Engineer: The target is an L,D-transpeptidase from Cyanophyceae.

Target sequence: MNSHKKKLNELYIKLNEKIHLVIKLSDRRVYLYQDDQLKTSYPIAIGREGWETPTGTHKVIQKIPNPSWENPFTEEIIPPGPENPLGERWIGFWTDGKNYIGFHGTPNAETVGQAISHGCVIMFDQDLQALFEKVRIGTIVVVEP

Starting binder: QKIIHWAEDPDFDPKQMMERMKKVAKDGNKEAEEYLKEFQYLYDKGASEKKLWQLFQDFREKFRKR

The predicted pose of the binder on its target:
Amino acid sequence: MNSHKKKLNELYIKLNEKIHLVIKLSDRRVYLYQDDQLKTSYPIAIGREGWETPTGTHKVIQKIPNPSWENPFTEEIIPPGPENPLGERWIGFWTDGKNYIGFHGTPNAETVGQAISHGCVIMFDQDLQALFEKVRIGTIVVVEP
Amino acid sequence: QKIIHWAEDPDFDPKQMMERMKKVAKDGNKEAEEYLKEFQYLYDKGASEKKLWQLFQDFREKFRKR
């Protein structure tokens, strides 16, 4: 270990063994916990009235880098890139069998912090990339009012 | 991999959903006509956006190419 950062990274790997996420809708933030200790948080957009992000305890069920997006009205498939509204990562944590809700990015940074989605949790692409590297399939995601 | 999702900013547009159903129904598909009739009925009764979306998703699943 030749750098302070490398040594600390080994300690963080050990500390990250029990990661869970808490989305607090009223805060419009997602909180990352390790072993019940808050490690960091990120601002988020959330579901709008009538399309509330589902509360309760969920778990990560999908992790997709650079997702393609299908427009549900036209069925056009948009590949990864600046015209794709999902941004650069997808972390799914809820489904009813037809629909999926998860974290995704945005080409439009002003979106973050607002209650404007149809249920998904929108993050800045940089923050989402950091989150994506820390979670795994099965990571607990709690959604609170 | 592919995610089917309302982009976060598209306006809800029941007329766009109906136009999709009309297109399939024009091929003489009676089942698509029934979906369109039910959608129109719910729309006229002031059903929620979510209920209209759920019916549209049922339609999409039934008639999508796979």
């Amino acid at each position: 270990m030749n750098s302070h950062k490398k040594k600390l990274n080994e300690l963080y790997i050990k500390l990250n063994e029990k990661i869970h996420l808490v989305i607090k809708l009223s805060d419009r933030r997602v909180y990352l916990y390790q072993d019940d200790q808050l490690k960091t948080s990120y601002p988020i957009a959330i579901g709008r009235e009538g399309w509330e992000t589902p509360t309760g305890t969920h778990k990560v069920i999908q992790k997709i880098p650079n997702p393609s997006w299908e427009n549900p009205f036209t069925e056009e498939i948009i590949p990864p890139g600046p015209e794709n509204p999902l941004g650069e990562r997808w972390i799914g944590f809820w489904t009813d069998g037809k629909n999926y809700i998860g974290f995704h990015g945005t080409p439009n940074a002003e979106t973050v912090g607002q209650a404007i989605s149809h249920g998904c949790v929108i993050m800045f692409d940089q923050d989402l990339q950091a989150l994506f590297e820390k979670v795994r399939i099965g990571t607990i995601v709690v959604v609170e009012p | 991999q592919k995610i089917i999702h309302w982009a976060e900013d598209p306006d809800f547009d029941p007329k766009q959903m109906m136009e999709r159903m009309k297109k399939v129904a024009k091929d003489g598909n009676k089942e698509a006509e029934e979906y369109l009739k039910e959608f129109q009925y719910l729309y006229d009764k002031g059903a929620s956006e979510k209920k209209l979306w759920q019916l549209f998703q049922d339609f999409r699943e039934k008639f999508r190419k796979r």

Analyst: All structures and outcomes here are computed predictions, not laboratory measurements.

Engineer: What happens when the binder changes tryptophan 6 to threonine and glutamate 19 to alanine?

Analyst: Predicted affinity rises, making this the current lead. Binder loop residue 6 trades packing against the target's Trp51, Phe73 and His118 for a hydrogen bond to its Tyr100 backbone, which binder His5 now also bonds. The smaller side chain may let the loop settle closer. Position 19 makes no lasting contact either way, though neither mutation is isolated.

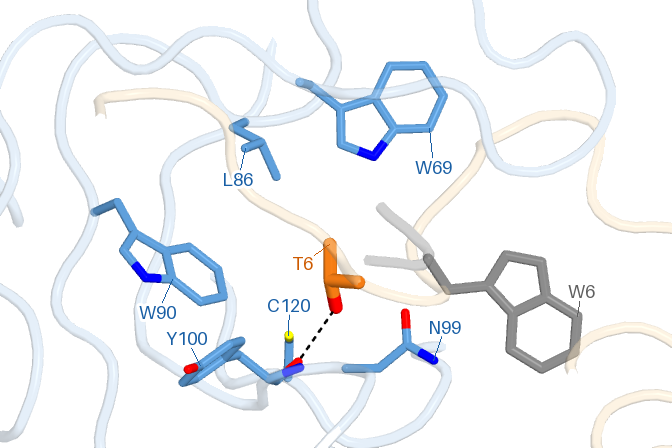
Tryptophan 6 to threonine near target Trp90 and Tyr100, with the old binder overlaid on the new pose: old side chain gray, new orange, target residues blue. The close-ups each come from a single predicted structure, whose polar contacts are dashed; the text counts only contacts that most of the models share.

Engineer: And glutamate 8 to aspartate with aspartate 9 to proline?

Analyst: Predicted binding is reduced. The shorter Asp8 gains a hydrogen bond to target His104 but loses those to target Trp69, Gly119 and Cys120. Pro9 exchanges packing on target Trp69 for His118, and its ring may constrain the loop.

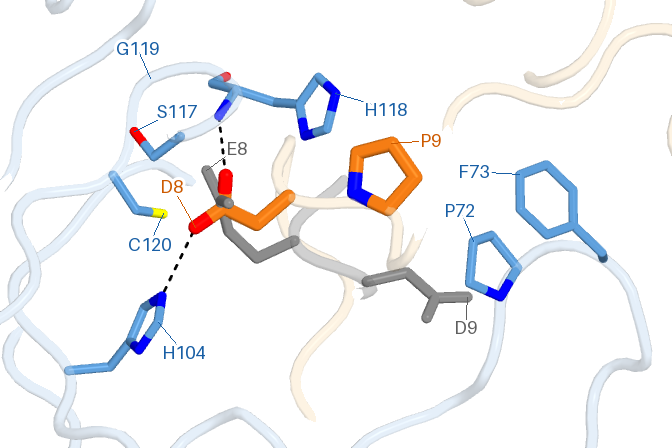
Glutamate 8 to aspartate and aspartate 9 to proline, near target Phe73, His104 and His118.

Engineer: What about isoleucine 4 to methionine and methionine 17 to tryptophan?

Analyst: Predicted affinity falls sharply. Ile4, in the binder's strand, rests against target Pro67, Leu86 and Trp90 and pairs its backbone with target Ser68 and Glu70. Met4 only grazes Glu70, suggesting that a branched, strand-favoring side chain fits better. Binder position 17 touches target Phe73 either way.

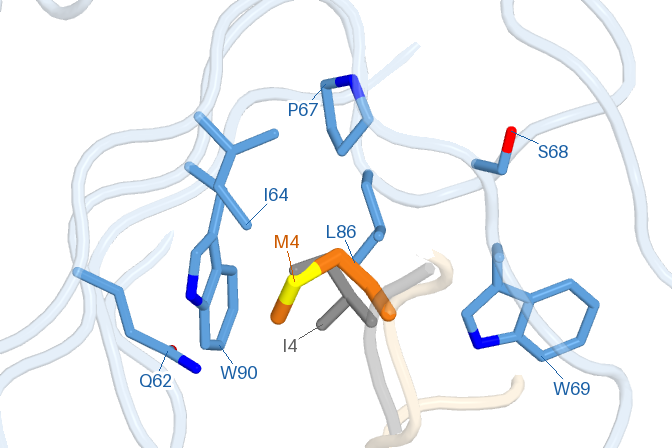
Isoleucine 4 to methionine, near target Pro67, Leu86 and Trp90.

Engineer: How about isoleucine 4 to tryptophan with glutamate 8 to aspartate?

Analyst: That is computed to be unfavorable. Trp4 lies against target Glu70, giving up the hydrophobic patch and backbone pairing, perhaps because of its bulk. Asp8 again bonds target His104.

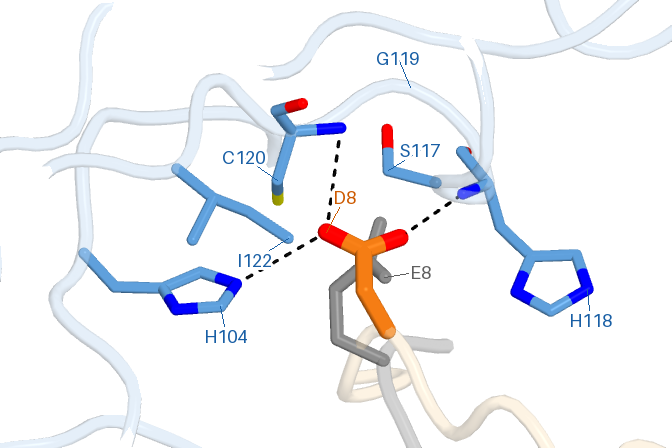
Glutamate 8 to aspartate, near target His104, His118 and Cys120.

Engineer: Suppose we change glutamate 8 to lysine and methionine 17 to glutamate?

Analyst: The design is far less likely to bind, by the model, and has no reliable placement. Lysine reverses the charge that sat by target His104 and His118, while glutamate puts a charge where methionine met target Phe73. Either could be responsible.

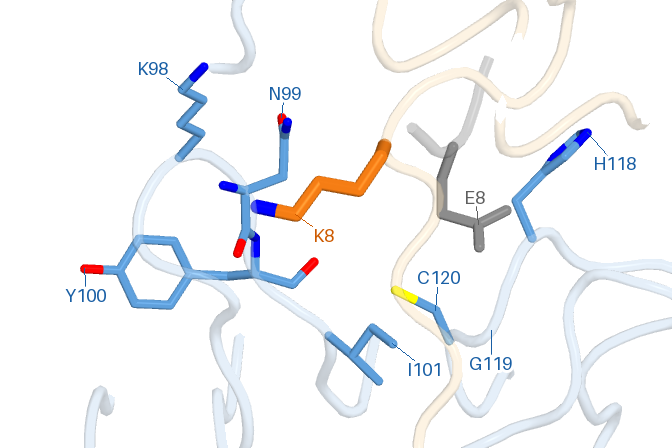
Glutamate 8 to lysine, overlaid on the earlier design's pose near target Tyr100 and His118.

Engineer: And glutamate 8 to aspartate with lysine 65 to glycine?

Analyst: Predicted binding is improved, and this becomes the current lead. Asp8 bonds target His104 and the His118 backbone, and keeps glutamate's packing on target Ser117, His118 and Cys120. Lys65 had no stable partner, whereas Gly65 hydrogen bonds through its backbone to target Glu75, perhaps helped by flexibility. Asp8's earlier setbacks may therefore reflect the accompanying mutations.

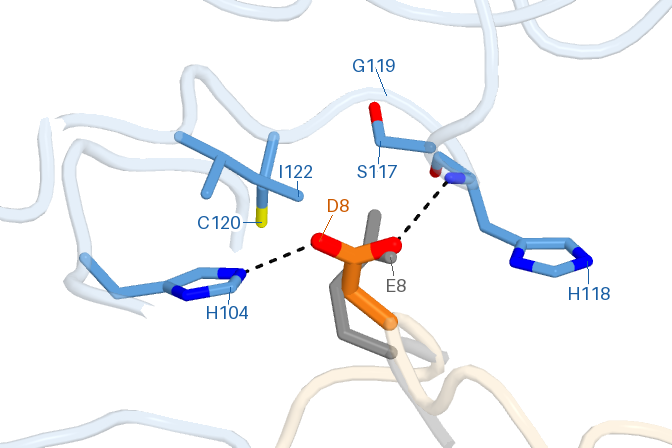
Glutamate 8 to aspartate, near target His104, Ser117 and Cys120.

Engineer: What do phenylalanine 12 to glutamine and phenylalanine 63 to isoleucine do?

Analyst: They are predicted to weaken binding greatly, leaving the pose uncertain. Binder Phe12 lay against target Trp51, Phe73 and His118, rings that a polar glutamine probably covers poorly. Phe63 made no consistent target contact but might support the binder's fold.

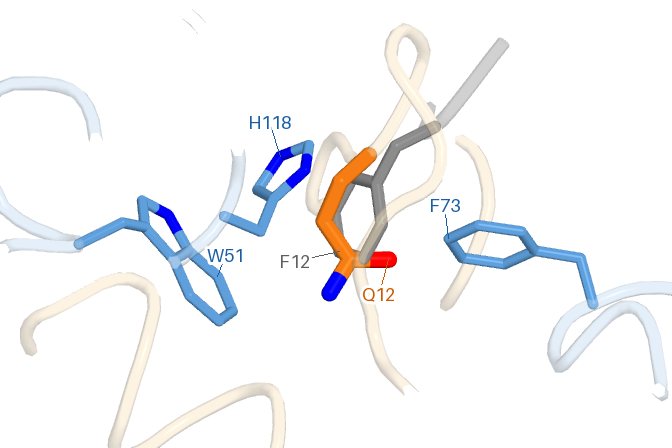
Phenylalanine 12 to glutamine, near target Trp51, Phe73 and His118.

Engineer: What about proline 10 to tryptophan and glutamine 16 to arginine?

Analyst: Predicted affinity falls steeply. Pro10 just brushed target Pro85, and Trp10 finds no lasting partner. Gln16 packed against target Phe73, while Arg16 only skims it and target Thr74. Binder Phe12 also leaves Phe73, so the loop may be displaced.

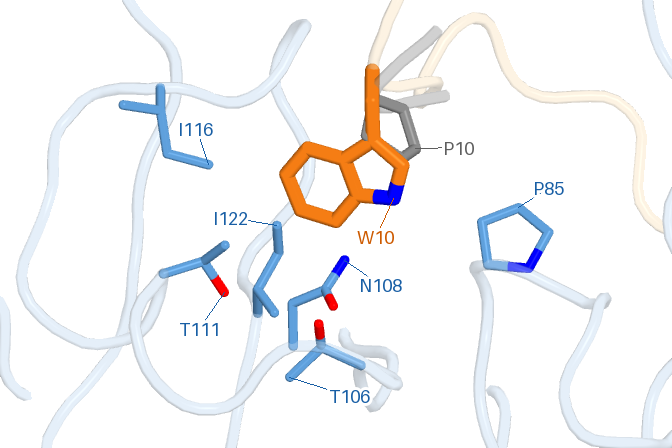
Proline 10 to tryptophan, near target Pro85 and Ile116.

Engineer: And alanine 7 to proline with phenylalanine 56 to tyrosine?

Analyst: This pair is computed to be favorable and becomes the current lead. Pro7 loses alanine's backbone hydrogen bond to target Asn99 but extends its packing from target Trp51 to Asn99 and His118. Tyr56, in the binder's third helix, stays against target Phe73 and adds a hydrogen bond to the target's Pro72 backbone, presumably through its hydroxyl. Both may contribute.

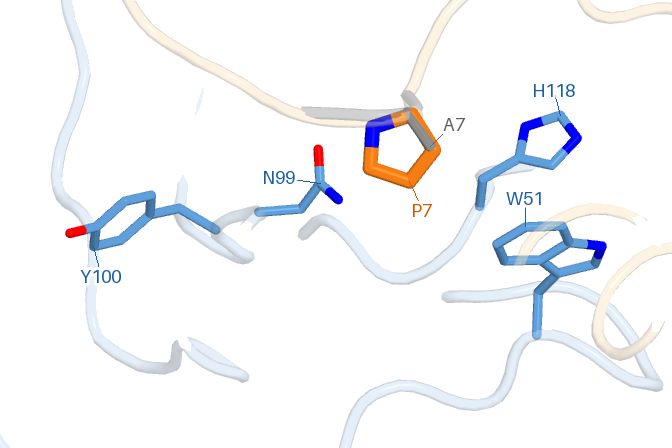
Alanine 7 to proline, near target Trp51, Asn99 and His118.

Engineer: How do isoleucine 3 to leucine and glutamine 16 to alanine fare?

Analyst: Predicted binding is greatly reduced. Ile3 rested on target Glu70 and Ile77, but Leu3 scarcely reaches target Ser68, and binder Ile4 loses its backbone pairing with Glu70. Leucine's weaker strand preference may matter. Ala16 still touches target Phe73.

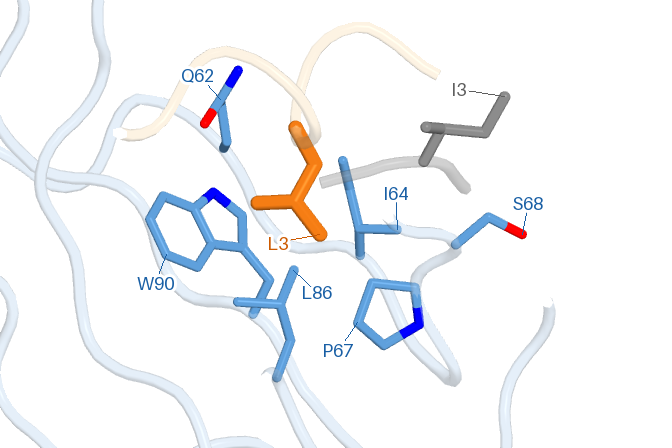
Isoleucine 3 to leucine near target Ile64 and Ser68, with the old binder overlaid on the new pose.

Engineer: What about aspartate 9 to proline and arginine 64 to histidine?

Analyst: Predicted affinity falls. Pro9 keeps contact with target Trp69 and adds Pro85, Leu86 and His104, but binder Asp8 loses its hydrogen bond to His104. His64 gives up arginine's salt bridge to target Glu70. These losses may outweigh the extra packing.

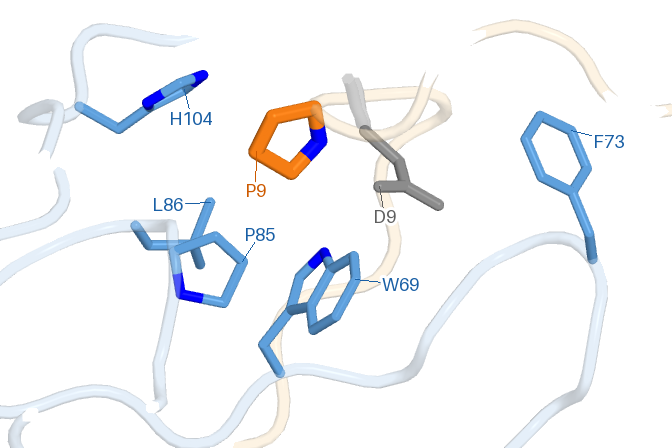
Aspartate 9 to proline, near target Trp69, Pro85 and His104.

Engineer: And isoleucine 4 to tryptophan with aspartate 9 to glutamine?

Analyst: That is computed to be strongly unfavorable. Trp4 again abandons the hydrophobic patch and strand pairing for target Glu70. Gln9 keeps target Trp69 and adds Pro85, so position 4 is the likelier cause.

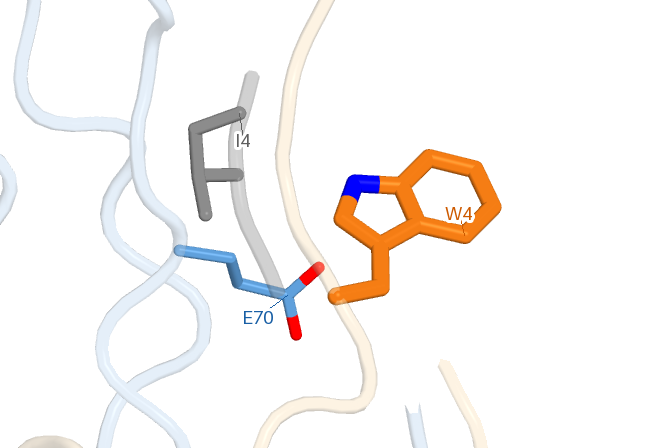
Isoleucine 4 to tryptophan near target Glu70, with the old binder overlaid on the new pose.

Engineer: Suppose we change tryptophan 53 to methionine and arginine 60 to lysine?

Analyst: The model makes binding much less likely and cannot place the binder dependably. Trp53 covered target Trp51 and Pro72, while Arg60 formed a salt bridge with target Glu70 and bonded the Pro72 backbone. Methionine lacks the broad ring, and lysine offers fewer hydrogen-bonding options, so either might matter.

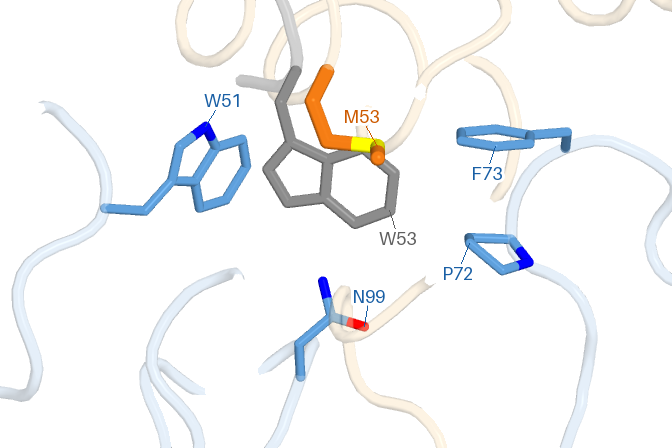
Tryptophan 53 to methionine, near target Trp51 and Pro72.

Engineer: What about glutamate 49 to alanine and aspartate 58 to glutamine?

Analyst: Predicted binding is sharply reduced. Glu49 hydrogen bonded and packed against target Trp51, which Ala49 hardly reaches. Neutral Gln58 loses the salt bridge to target Lys98. Both acids plausibly help anchor the third helix.

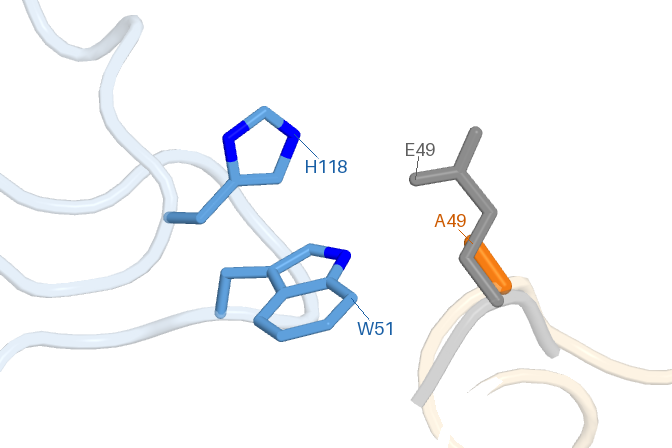
Glutamate 49 to alanine, near target Trp51 and His118.

Engineer: And aspartate 8 to tyrosine with glutamate 61 to glutamine?

Analyst: These are predicted to weaken binding substantially. Tyr8 lies against target Trp51 and His118, without aspartate's hydrogen bonds to His104 and His118, suggesting that the ring fits that site poorly. Gln61 forfeits a salt bridge to target Lys98.

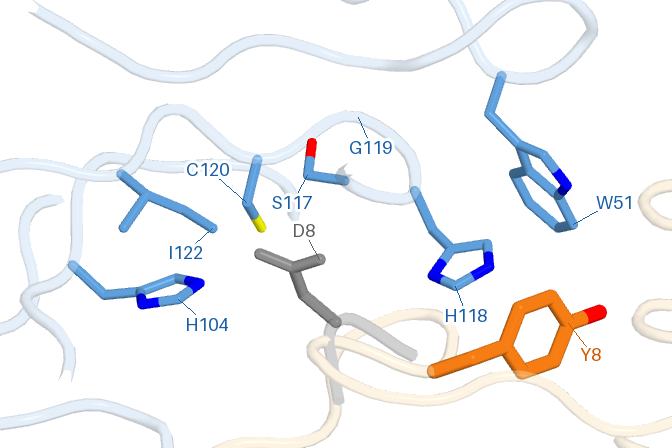
Aspartate 8 to tyrosine, near target Trp51, His104 and His118.

Engineer: How about isoleucine 4 to aspartate and threonine 6 to tryptophan?

Analyst: Predicted affinity falls a long way. Asp4 loses the hydrophobic packing and strand pairing, and brings a negative charge near target Glu70, probably causing repulsion. Trp6 exchanges threonine's contacts with target Trp69, Trp90 and Tyr100 for Trp51, Asn99 and His118.

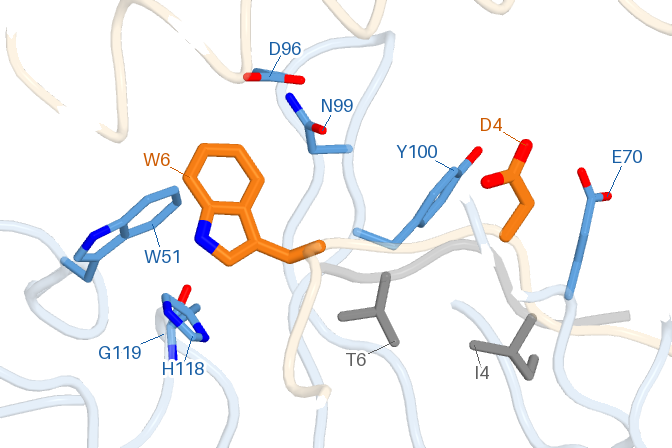
Threonine 6 to tryptophan and isoleucine 4 to aspartate, near target Trp51, Glu70 and His118.

Engineer: Which design comes out best?

Analyst: The current lead, carrying Thr6, Pro7, Asp8, Ala19, Tyr56 and Gly65. Its predicted binding is greatly improved over the start, with a confidently modelled interface.

Final binder: QKIIHTPDDPDFDPKQMMARMKKVAKDGNKEAEEYLKEFQYLYDKGASEKKLWQLYQDFREKFRGR

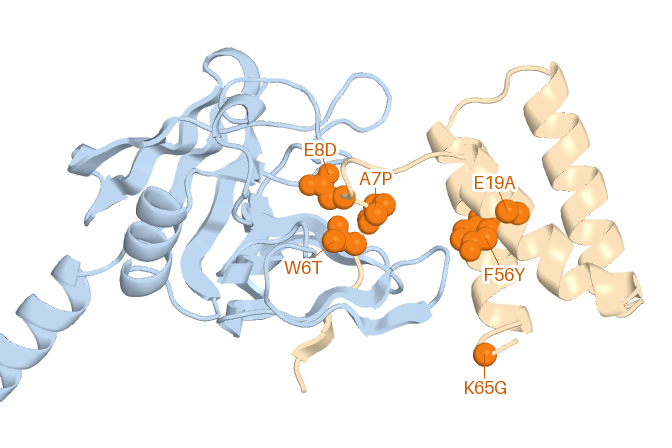
The final complex, with the target pale blue, the binder pale orange and side chains that differ from the start as orange spheres.

Engineer: What does this target want from a binder?

Analyst: Mutations came in pairs, so individual roles are inferred. The predictions favor a strand paired with target Ser68 and Glu70, with isoleucines at binder positions 3 and 4, the latter against target Pro67, Leu86 and Trp90. In the following loop they favor compact Thr6 and Pro7, and an acid at position 8 beside target His104 and His118.

Binder Phe12, Trp53 and Tyr56 supply rings for the surface around target Trp51, Pro72 and Phe73, and binder Glu49 hydrogen bonds Trp51. Complementary charges complete the interface: binder Asp58 and Glu61 for target Lys98, Arg60 and Arg64 for target Glu70, and Arg20 for target Glu75.

The predictions argue against replacing the binder's strand isoleucines, putting lysine or tyrosine at position 8 or proline at 9, and removing those rings or salt bridges.